# Nanobody substitutions against a *Dongia* cupin

The target is a cupin domain-containing protein from *Dongia* sp.

Target sequence: MGVKLIRFGSNPPAIETGMPGNVISGNPSTKLQNYYTDQTGQFFAGIWESAPGKWQVSYGEEEFCAILAGKAVLTNVEGVAETFQKGDAFVIPKGFTGSWETIEAVKKWYVIFEPKV

Starting nanobody, numbered sequentially along the chain: QVQLVESVGGLVQPGDSLRLSCAASGPTDSIRVMAWFRQVPGKEREFVSHIRISGSTLYADSVEGRFTISRDSAKRTVYLQMNTLAPEDTAAYYCAAKDLIIHHNVDANTFDSWGQGTLVTVSS

This is the structural model for those sequences.
């Protein structure tokens, strides 16, 4: 009944540190604070950070990104590259395959939908 | 607590195939990722492959094209089909699981549950 809103910055979850797979270059350490997961485990929202580096990605989920700081380049399998930086928002649709490169350390809000099969 | 039990590994020849399985028990509804890692003595565990609740998979470059991760329909058992094995694949193989999967993170320290490990030896 009384579902409460979740404000980023309030009662922050512990920072999960990590490293993406299939690193092409750099040392792109990551930090993650996932603020919300819905009761079905398919909807996620939070804050993610990456140090500079480049890695291969293949998305089985839909992801909305809002860049709060830094600069990233996403390149698809055809070699088409797009740059995103502070103030930019975009969607990475399910099925996107290519690379993510963090040029300047990135901080972003994310929303993810990952369907169960 | 989620518990993970790997199948018995083995000793094989270069070029052989071997299939590992990992059965999960306990509160498995929370699992979002099941993964395989491996460890050569004196080195850190390295990521091999994972499968997400969505069915999406990821492979380390060193095994892509040779190894295949899959799971059964109940999503409680994950398999690693290892083809074209080479001496460099000799390691202890570990099954792992976690309840949060965000942004292709493969770092071993993000995984909450681990199996006991199973030895795979590829003769040199």
């Amino acid at each position: 009944m009384g579902v409460k809103l979740i404000r980023f910055g309030s009662n922050p979850p512990a920072i999960e540190t990590g490293m993406p797979g299939n690193v092409i270059s750099g040392n792109p350490s990551t930090k993650l604070q996932n603020y919300y997961t819905d009761q079905t485990g398919q909807f996620f929202a939070g804050i993610w950070e990456s140090a500079p580096g480049k890695w291969q990605v293949s998305y089985g989920e839909e992801e909305f990104c809002a860049i709060l700081a830094g600069k990233a380049v996403l390149t698809n399998v055809e070699g088409v590259a797009e740059t995103f930086q502070k103030g930019d928002a975009f969607v990475i649709p399910k099925g996107f395959t290519g690379s993510w490169e963090t040029i300047e350390a990135v901080k972003k809000w994310y929303v993810i939908f990952e369907p169960k099969v | 607590q989620v518990q993970l039990v790997e199948s018995v590994g083995g000793l094989v020849q270069p070029g052989d195939s071997l299939r590992l399985s990992c059965a999960a028990s306990g509160p498995t509804d929370s699992i979002r990722v099941m993964a395989w890692f491996r460890q050569v003595p004196g080195k850190e565990r390295e990521f091999v492959s994972h499968i997400r609740i969505s069915g999406s998979t990821l492979y380390a470059d060193s095994v892509e094209g040779r190894f295949t991760i899959s799971r059964d329909s109940a999503k409680r058992t994950v398999y690693l089909q290892m083809n074209t094995l080479a001496p460099e694949d000799t390691a202890a193989y570990y099954c792992a699981a976690k309840d949060l999967i965000i942004h292709h993170n493969v770092d071993a320290n993000t995984f909450d549950s681990w199996g006991q490990g199973t030895l795979v030896t590829v003769s040199s």

All structures and binding effects described here come from prediction, and none from laboratory measurement.

## CDR3 and the target's strands

Step 1 combines I102P and D107S in the binder's CDR3. I102 rests against target L32, F44, Y110 and I112, and D107 against target G18. The variant is predicted to bind much more tightly and becomes the baseline. P102 contacts target F44, E61, I112 and E114, S107 grazes target M19, and binder I101 settles onto target L32 and N34. Proline may stiffen the loop over this largely hydrophobic patch, while serine removes a negative charge near target E16; their contributions cannot be separated.

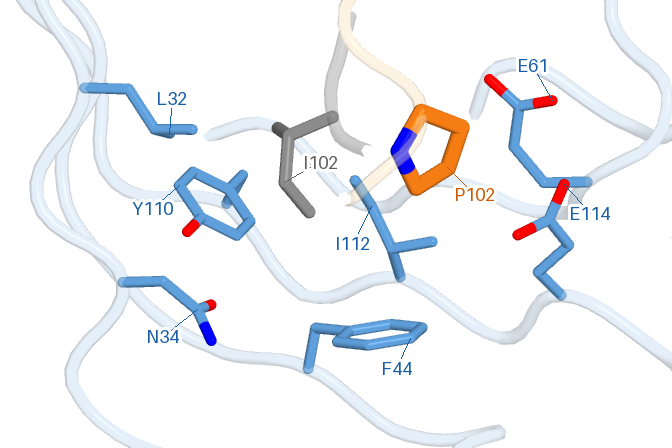
I102P, with the old side chain gray, the new one orange, and target residues including F44, Y110 and I112 blue. Dashes in these pictures mark polar contacts in a single prediction; the text counts only contacts that most of the models share.

## CDR2 and its CDR3 partners

Step 2 introduces G55D in CDR2 and H104N in CDR3, where the old residues only brush target V117 and M19, respectively. The pair is predicted to be neutral and is not kept. D55 lies against target V117, and N104 forms a backbone hydrogen bond with target G21. Lost contacts, from binder S54 to target G60 and binder K75 to target V117, may offset these gains.

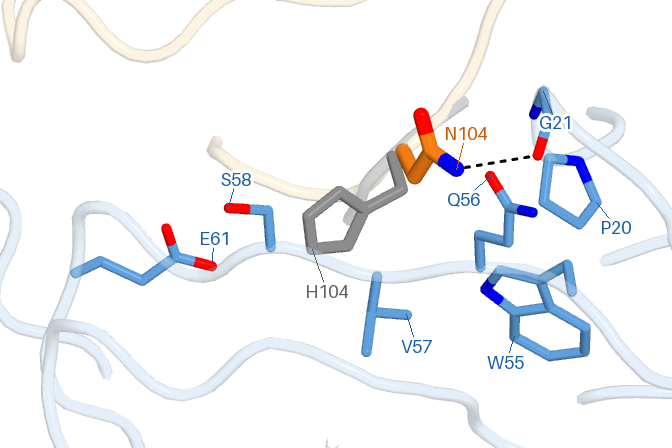
H104N near target P20, G21 and V57.

Step 3 pairs G55D, again beside target V117, with I101S, replacing an isoleucine that contacts target L32, N34, F44 and Y110. The modelled interface deteriorates sharply, and the baseline stands. No reliable complex emerges. D55 is tolerated in step 2, so the cause may lie in combining it with reduced packing at 101.

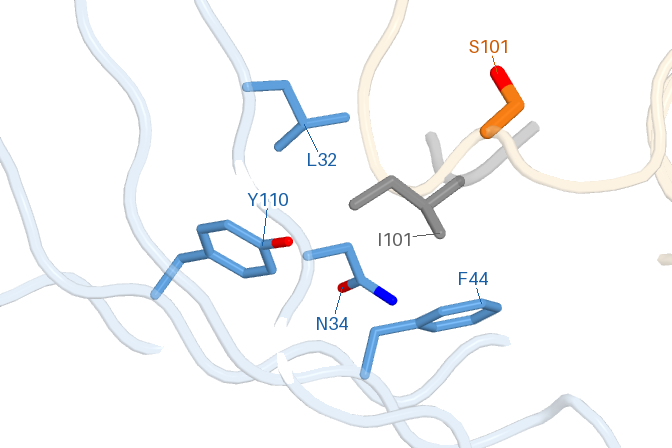
I101S with target L32, N34, F44 and Y110.

Step 4 makes R52K and S56V. R52 forms a salt bridge with target E114, while S56 skims target Y59 and G60. The variant is predicted to bind more weakly and is dropped. K52 pairs with target E61 instead, and V56 meets target S58. Despite gains elsewhere, binder I53 and K75 lose hydrogen bonds to the target V117 backbone, suggesting a less favorable seating of CDR2.

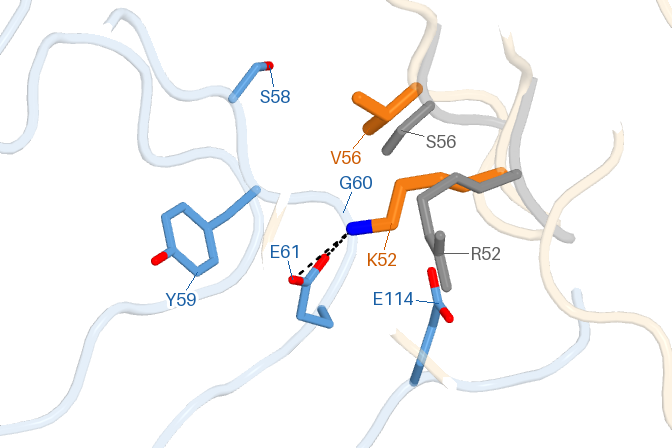
R52K and S56V near target S58, E61 and E114.

Step 5 tests S54Q and N105V. S54 touches target G60 and hydrogen-bonds to target E114; N105 lies on target G18 and bonds to the target M19 backbone. The pair is predicted to be strongly deleterious and is discarded. Its placement is uncertain, but valine cannot make a side-chain hydrogen bond, and glutamine may be too long for the serine's site.

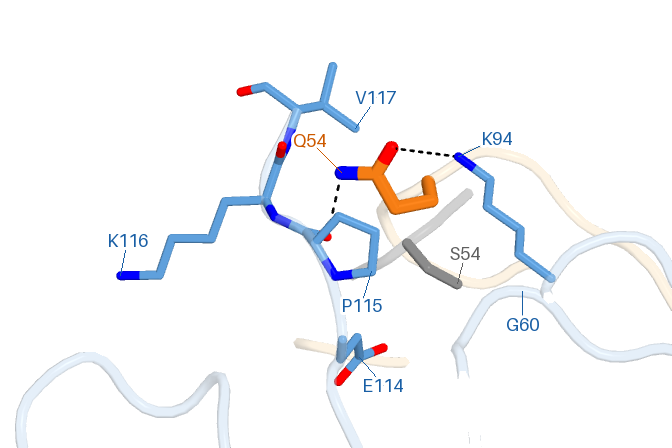
S54Q near target G60, E114 and V117.

Step 6 combines G55M, at the glancing contact with target V117, and I101Q, on the patch around target L32 and F44. This is predicted to impair binding severely, leaving the baseline unchanged. With no dependable model, added bulk at 55 cannot be distinguished from altered packing at 101.

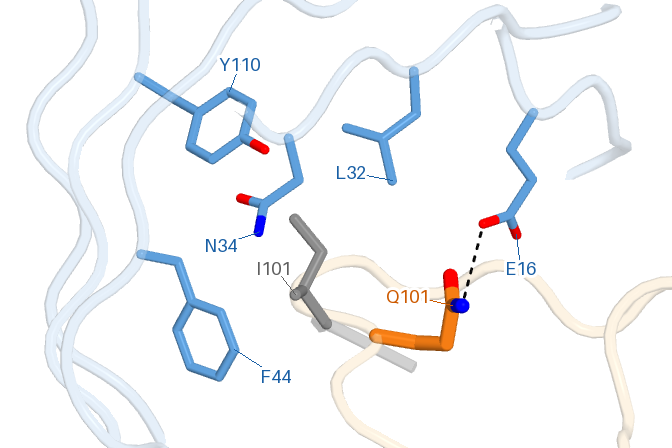
I101Q with target L32, N34, F44 and Y110.

Step 7 applies I53K and V106S. I53 lies against target E114 and K116 and shares a backbone hydrogen bond with target V117; V106 lightly touches target M19, P20 and G21. The variant is predicted to bind far more weakly and is set aside. No convincing arrangement is found. K53 could be repelled by target K116, and serine offers less nonpolar surface than valine.

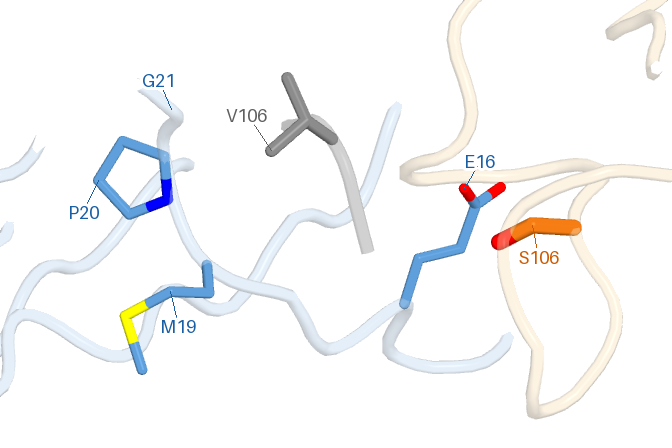
V106S overlaid on the earlier design's pose, near target M19, P20 and G21.

Step 8 makes S54T, at the hydrogen bond to target E114, and L100I, at a marginal contact with target E16. The modelled interface deteriorates greatly, so neither is retained. The binder cannot be placed reliably. Both substitutions add branching next to the backbone, which may distort the loops, but the contacts offer no clear explanation.

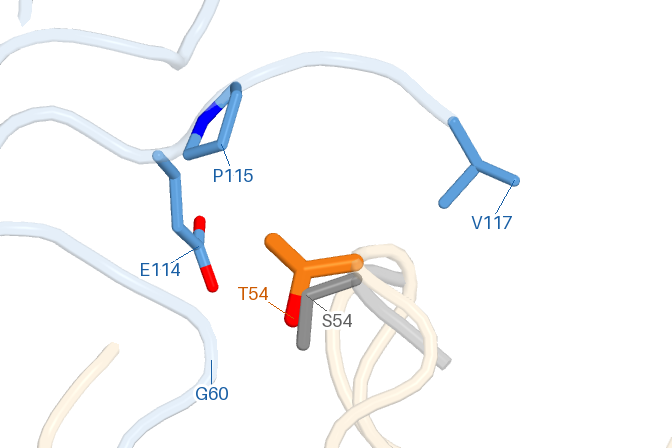
S54T near target G60, E114 and V117.

## CDR3 around target E16, M19 and F44

Step 9 brings together I101S and H104N. I101 covers target L32, N34, F44 and Y110, while H104 scarcely reaches target M19. The pair is predicted to be strongly beneficial and becomes the baseline. S101 hydrogen-bonds to target E114, and N104 brushes target M19 and P20. Binder P102 gains target N34 and Y110, and binder D61 bonds to target N22. The smaller residue at 101 may let proline take over the patch. Neither substitution helps when paired with G55D, so their effects appear to depend on context.

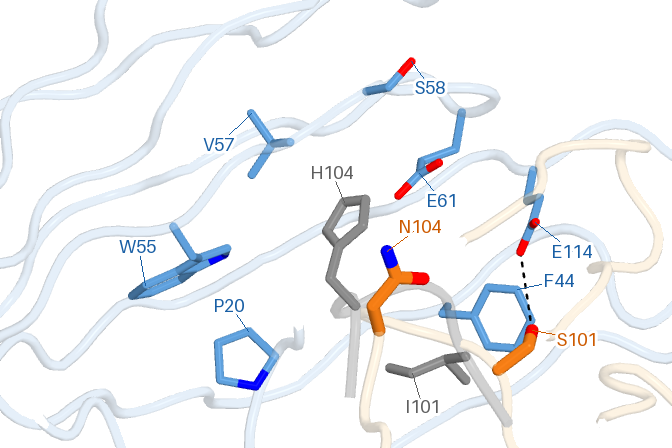
I101S and H104N near target P20, F44 and E114.

Step 10 introduces P102I and N104G. P102 sits on target N34, F44 and Y110, and N104 grazes target M19 and P20. The variant is predicted to bind much more weakly and is not adopted. It yields no trustworthy complex. Losing proline and gaining glycine both free the backbone, which may leave CDR3 too flexible.

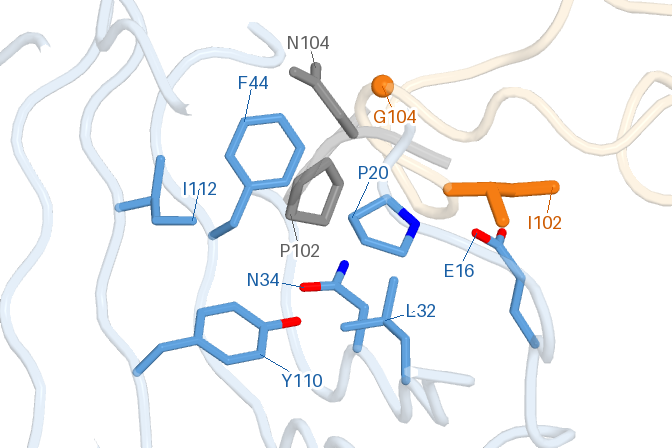
P102I and N104G overlaid on the earlier design's pose, near target P20, F44 and Y110.

Step 11 tests S101K and T110V in the binder. S101 hydrogen-bonds to target E114, and T110 rests on target E16. The modelled interface improves, and both substitutions enter the baseline. K101 forms a salt bridge with target E16 and lies along target L32, while V110 keeps the E16 contact. Binder L100 gains target G41 and F44, and binder R32 no longer contacts target G41 or sits near the like-charged target K116. Better charge matching plausibly contributes, although neither substitution is tested alone.

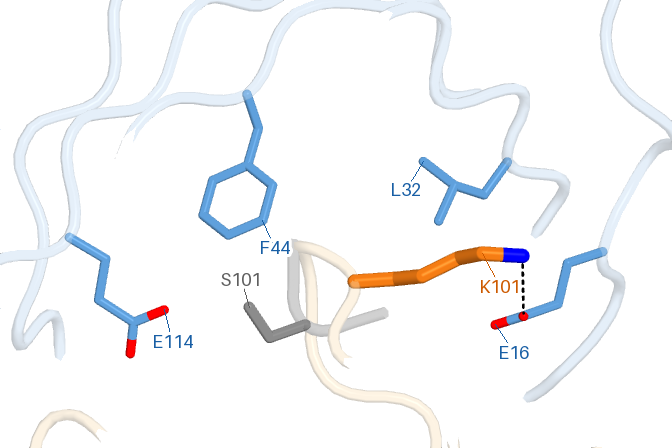
S101K with target E16, L32, F44 and E114.

## Loop contacts at the two ends of the target chain

Step 12 pairs R52H with S107Y. R52 makes a salt bridge with target E114, and S107 hydrogen-bonds to the target M19 backbone. The pair is predicted to impair binding greatly and is dropped. The resulting geometry is uncertain, but histidine is shorter than arginine and mostly uncharged, and tyrosine may crowd the target backbone.

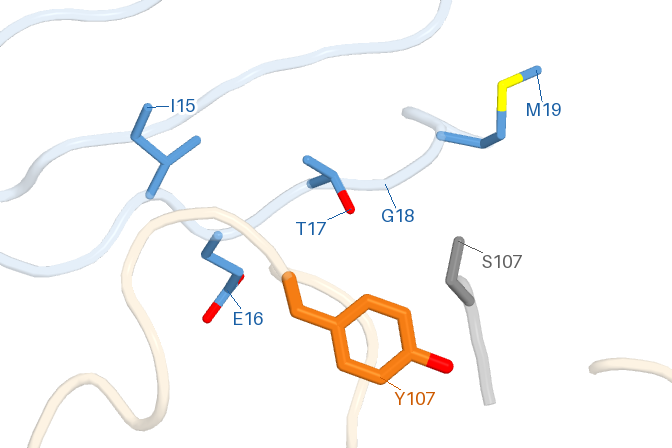
S107Y overlaid on the earlier design's pose, beside target T17, G18 and M19.

Step 13 makes I53R and P102T. I53 leans on target K116, while P102 now spans target L32, N34, F44, Y110 and I112. Much weaker binding is predicted, and the baseline holds. No reliable model results. As with K53, a positive charge may be unwelcome beside target K116, and threonine lacks proline's rigid nonpolar ring.

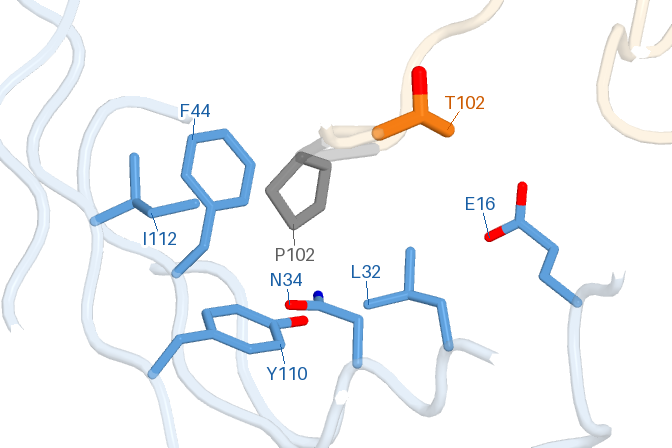
P102T with target L32, F44, Y110 and I112.

Step 14 applies G55T and K98R, whose old residues make only slight contact with target V117 and E16, respectively. The pair is predicted to be highly deleterious and is discarded. The binder has no well-defined position, and such minor contacts do not explain why; altered loop shape is one possibility.

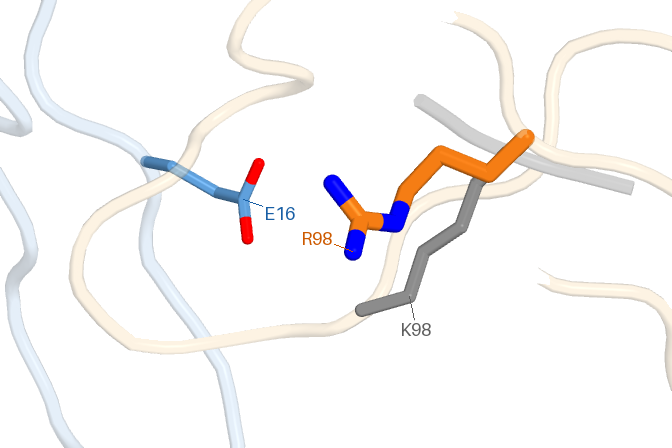
K98R overlaid on the earlier design's pose, near target E16.

Step 15 combines P102L and V106L. P102 occupies the patch around target F44, and V106 touches target M19 and G21, sharing a backbone hydrogen bond with M19. The modelled interface deteriorates severely, and neither is kept. No credible complex forms in the prediction. Both leucines are nonpolar, so size or backbone shape probably matters beyond hydrophobicity.

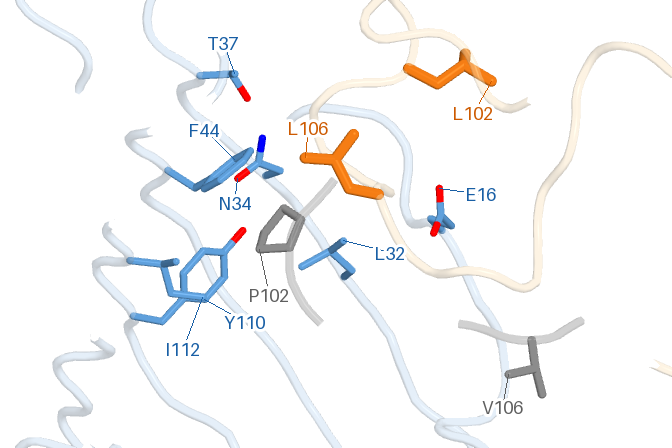
P102L and V106L overlaid on the earlier design's pose, near target L32, F44 and Y110.

Step 16 introduces S56N and N105L. S56 just reaches target E114, whereas N105 lies on target G18 and hydrogen-bonds to target E16 and the backbone of T17 and M19. The variant is predicted to bind far more weakly and is set aside. Its placement is unresolved. Like valine in step 5, leucine cannot replace the amide's hydrogen bonds, a likely cost.

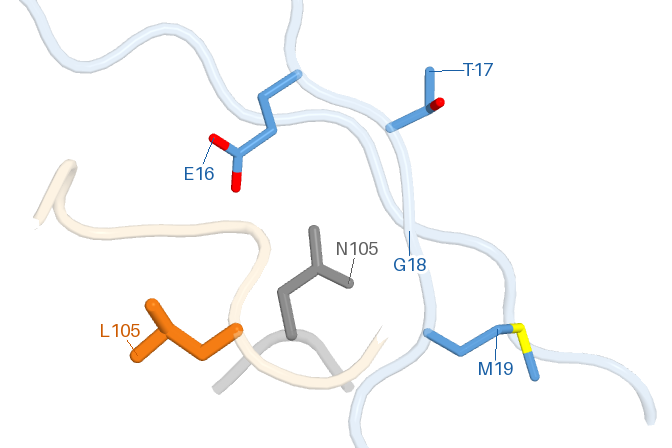
N105L overlaid on the earlier design's pose, with target E16, T17, G18 and M19.

Step 17 tests S54R and K101R. S54 hydrogen-bonds to target E114, and K101 engages target E16 and L32. The pair is predicted to impair binding sharply, so the baseline remains. No dependable structure is obtained. R101 preserves the charge but changes its geometry, and R54, like Q54 and T54, may be too large.

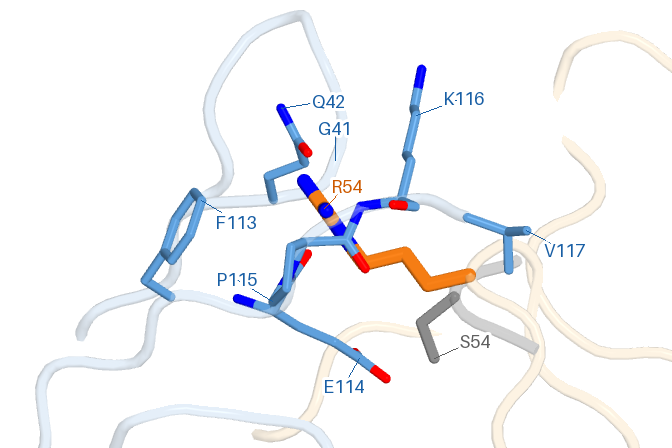
S54R overlaid on the earlier design's pose, near target E114, K116 and V117.

Step 18 pairs S56V, at the faint contact with target E114, and P102S, on the patch around target F44. The substitutions are predicted to be strongly deleterious and are not retained. The complex is again poorly defined. Serine probably sacrifices both packing and rigidity at 102, though V56 may also contribute.

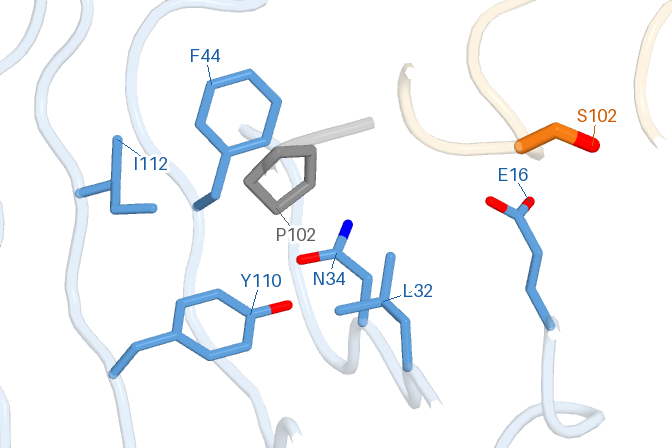
P102S overlaid on the earlier design's pose, with target L32, F44, Y110 and I112.

## The complete interface

The best design comes from step 11 and carries I101K, I102P, H104N, D107S and T110V relative to the start. It is predicted to bind much more tightly than the starting nanobody, with a confidently modelled interface.

Final sequence: QVQLVESVGGLVQPGDSLRLSCAASGPTDSIRVMAWFRQVPGKEREFVSHIRISGSTLYADSVEGRFTISRDSAKRTVYLQMNTLAPEDTAAYYCAAKDLKPHNNVSANVFDSWGQGTLVTVSS

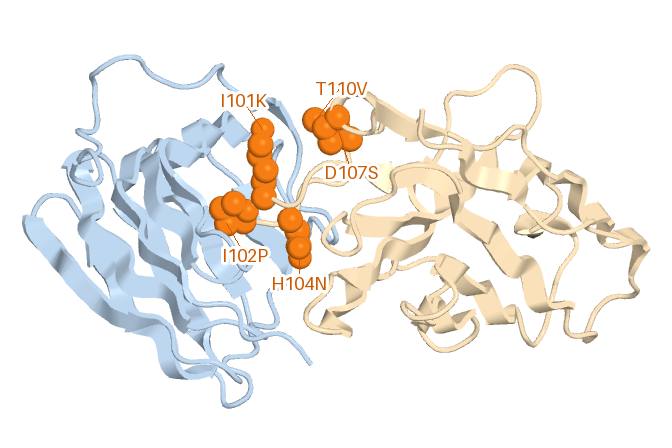
The final complex, with the target pale blue, the binder pale orange and side chains that differ from the start as orange spheres.

The predictions favor a compact, rigid, nonpolar proline at binder position 102, over target L32, N34, F44, Y110 and I112. Beside it, binder L100 covers target G41 and F44, and K101 supplies a positive charge for target E16. Binder H103, never varied, contacts target W48 and Y110 and hydrogen-bonds to target E63 and K108. Along target E16 to G21, the preferred binder residues are a hydrogen-bonding amide at 105, a modest nonpolar valine at 106 and a small polar serine at 107.

In CDR2, the models favor R52 and a small hydroxyl at 54 for target E114, with nonpolar I53 against target K116. Binder Y59 and D61 add hydrogen bonds to target N22.

Since every step changes two residues, individual preferences remain inferences. The predictions argue against replacing P102, placing a nonpolar residue at 105, adding positive charge at 53, or enlarging the side chains at 54 and 107.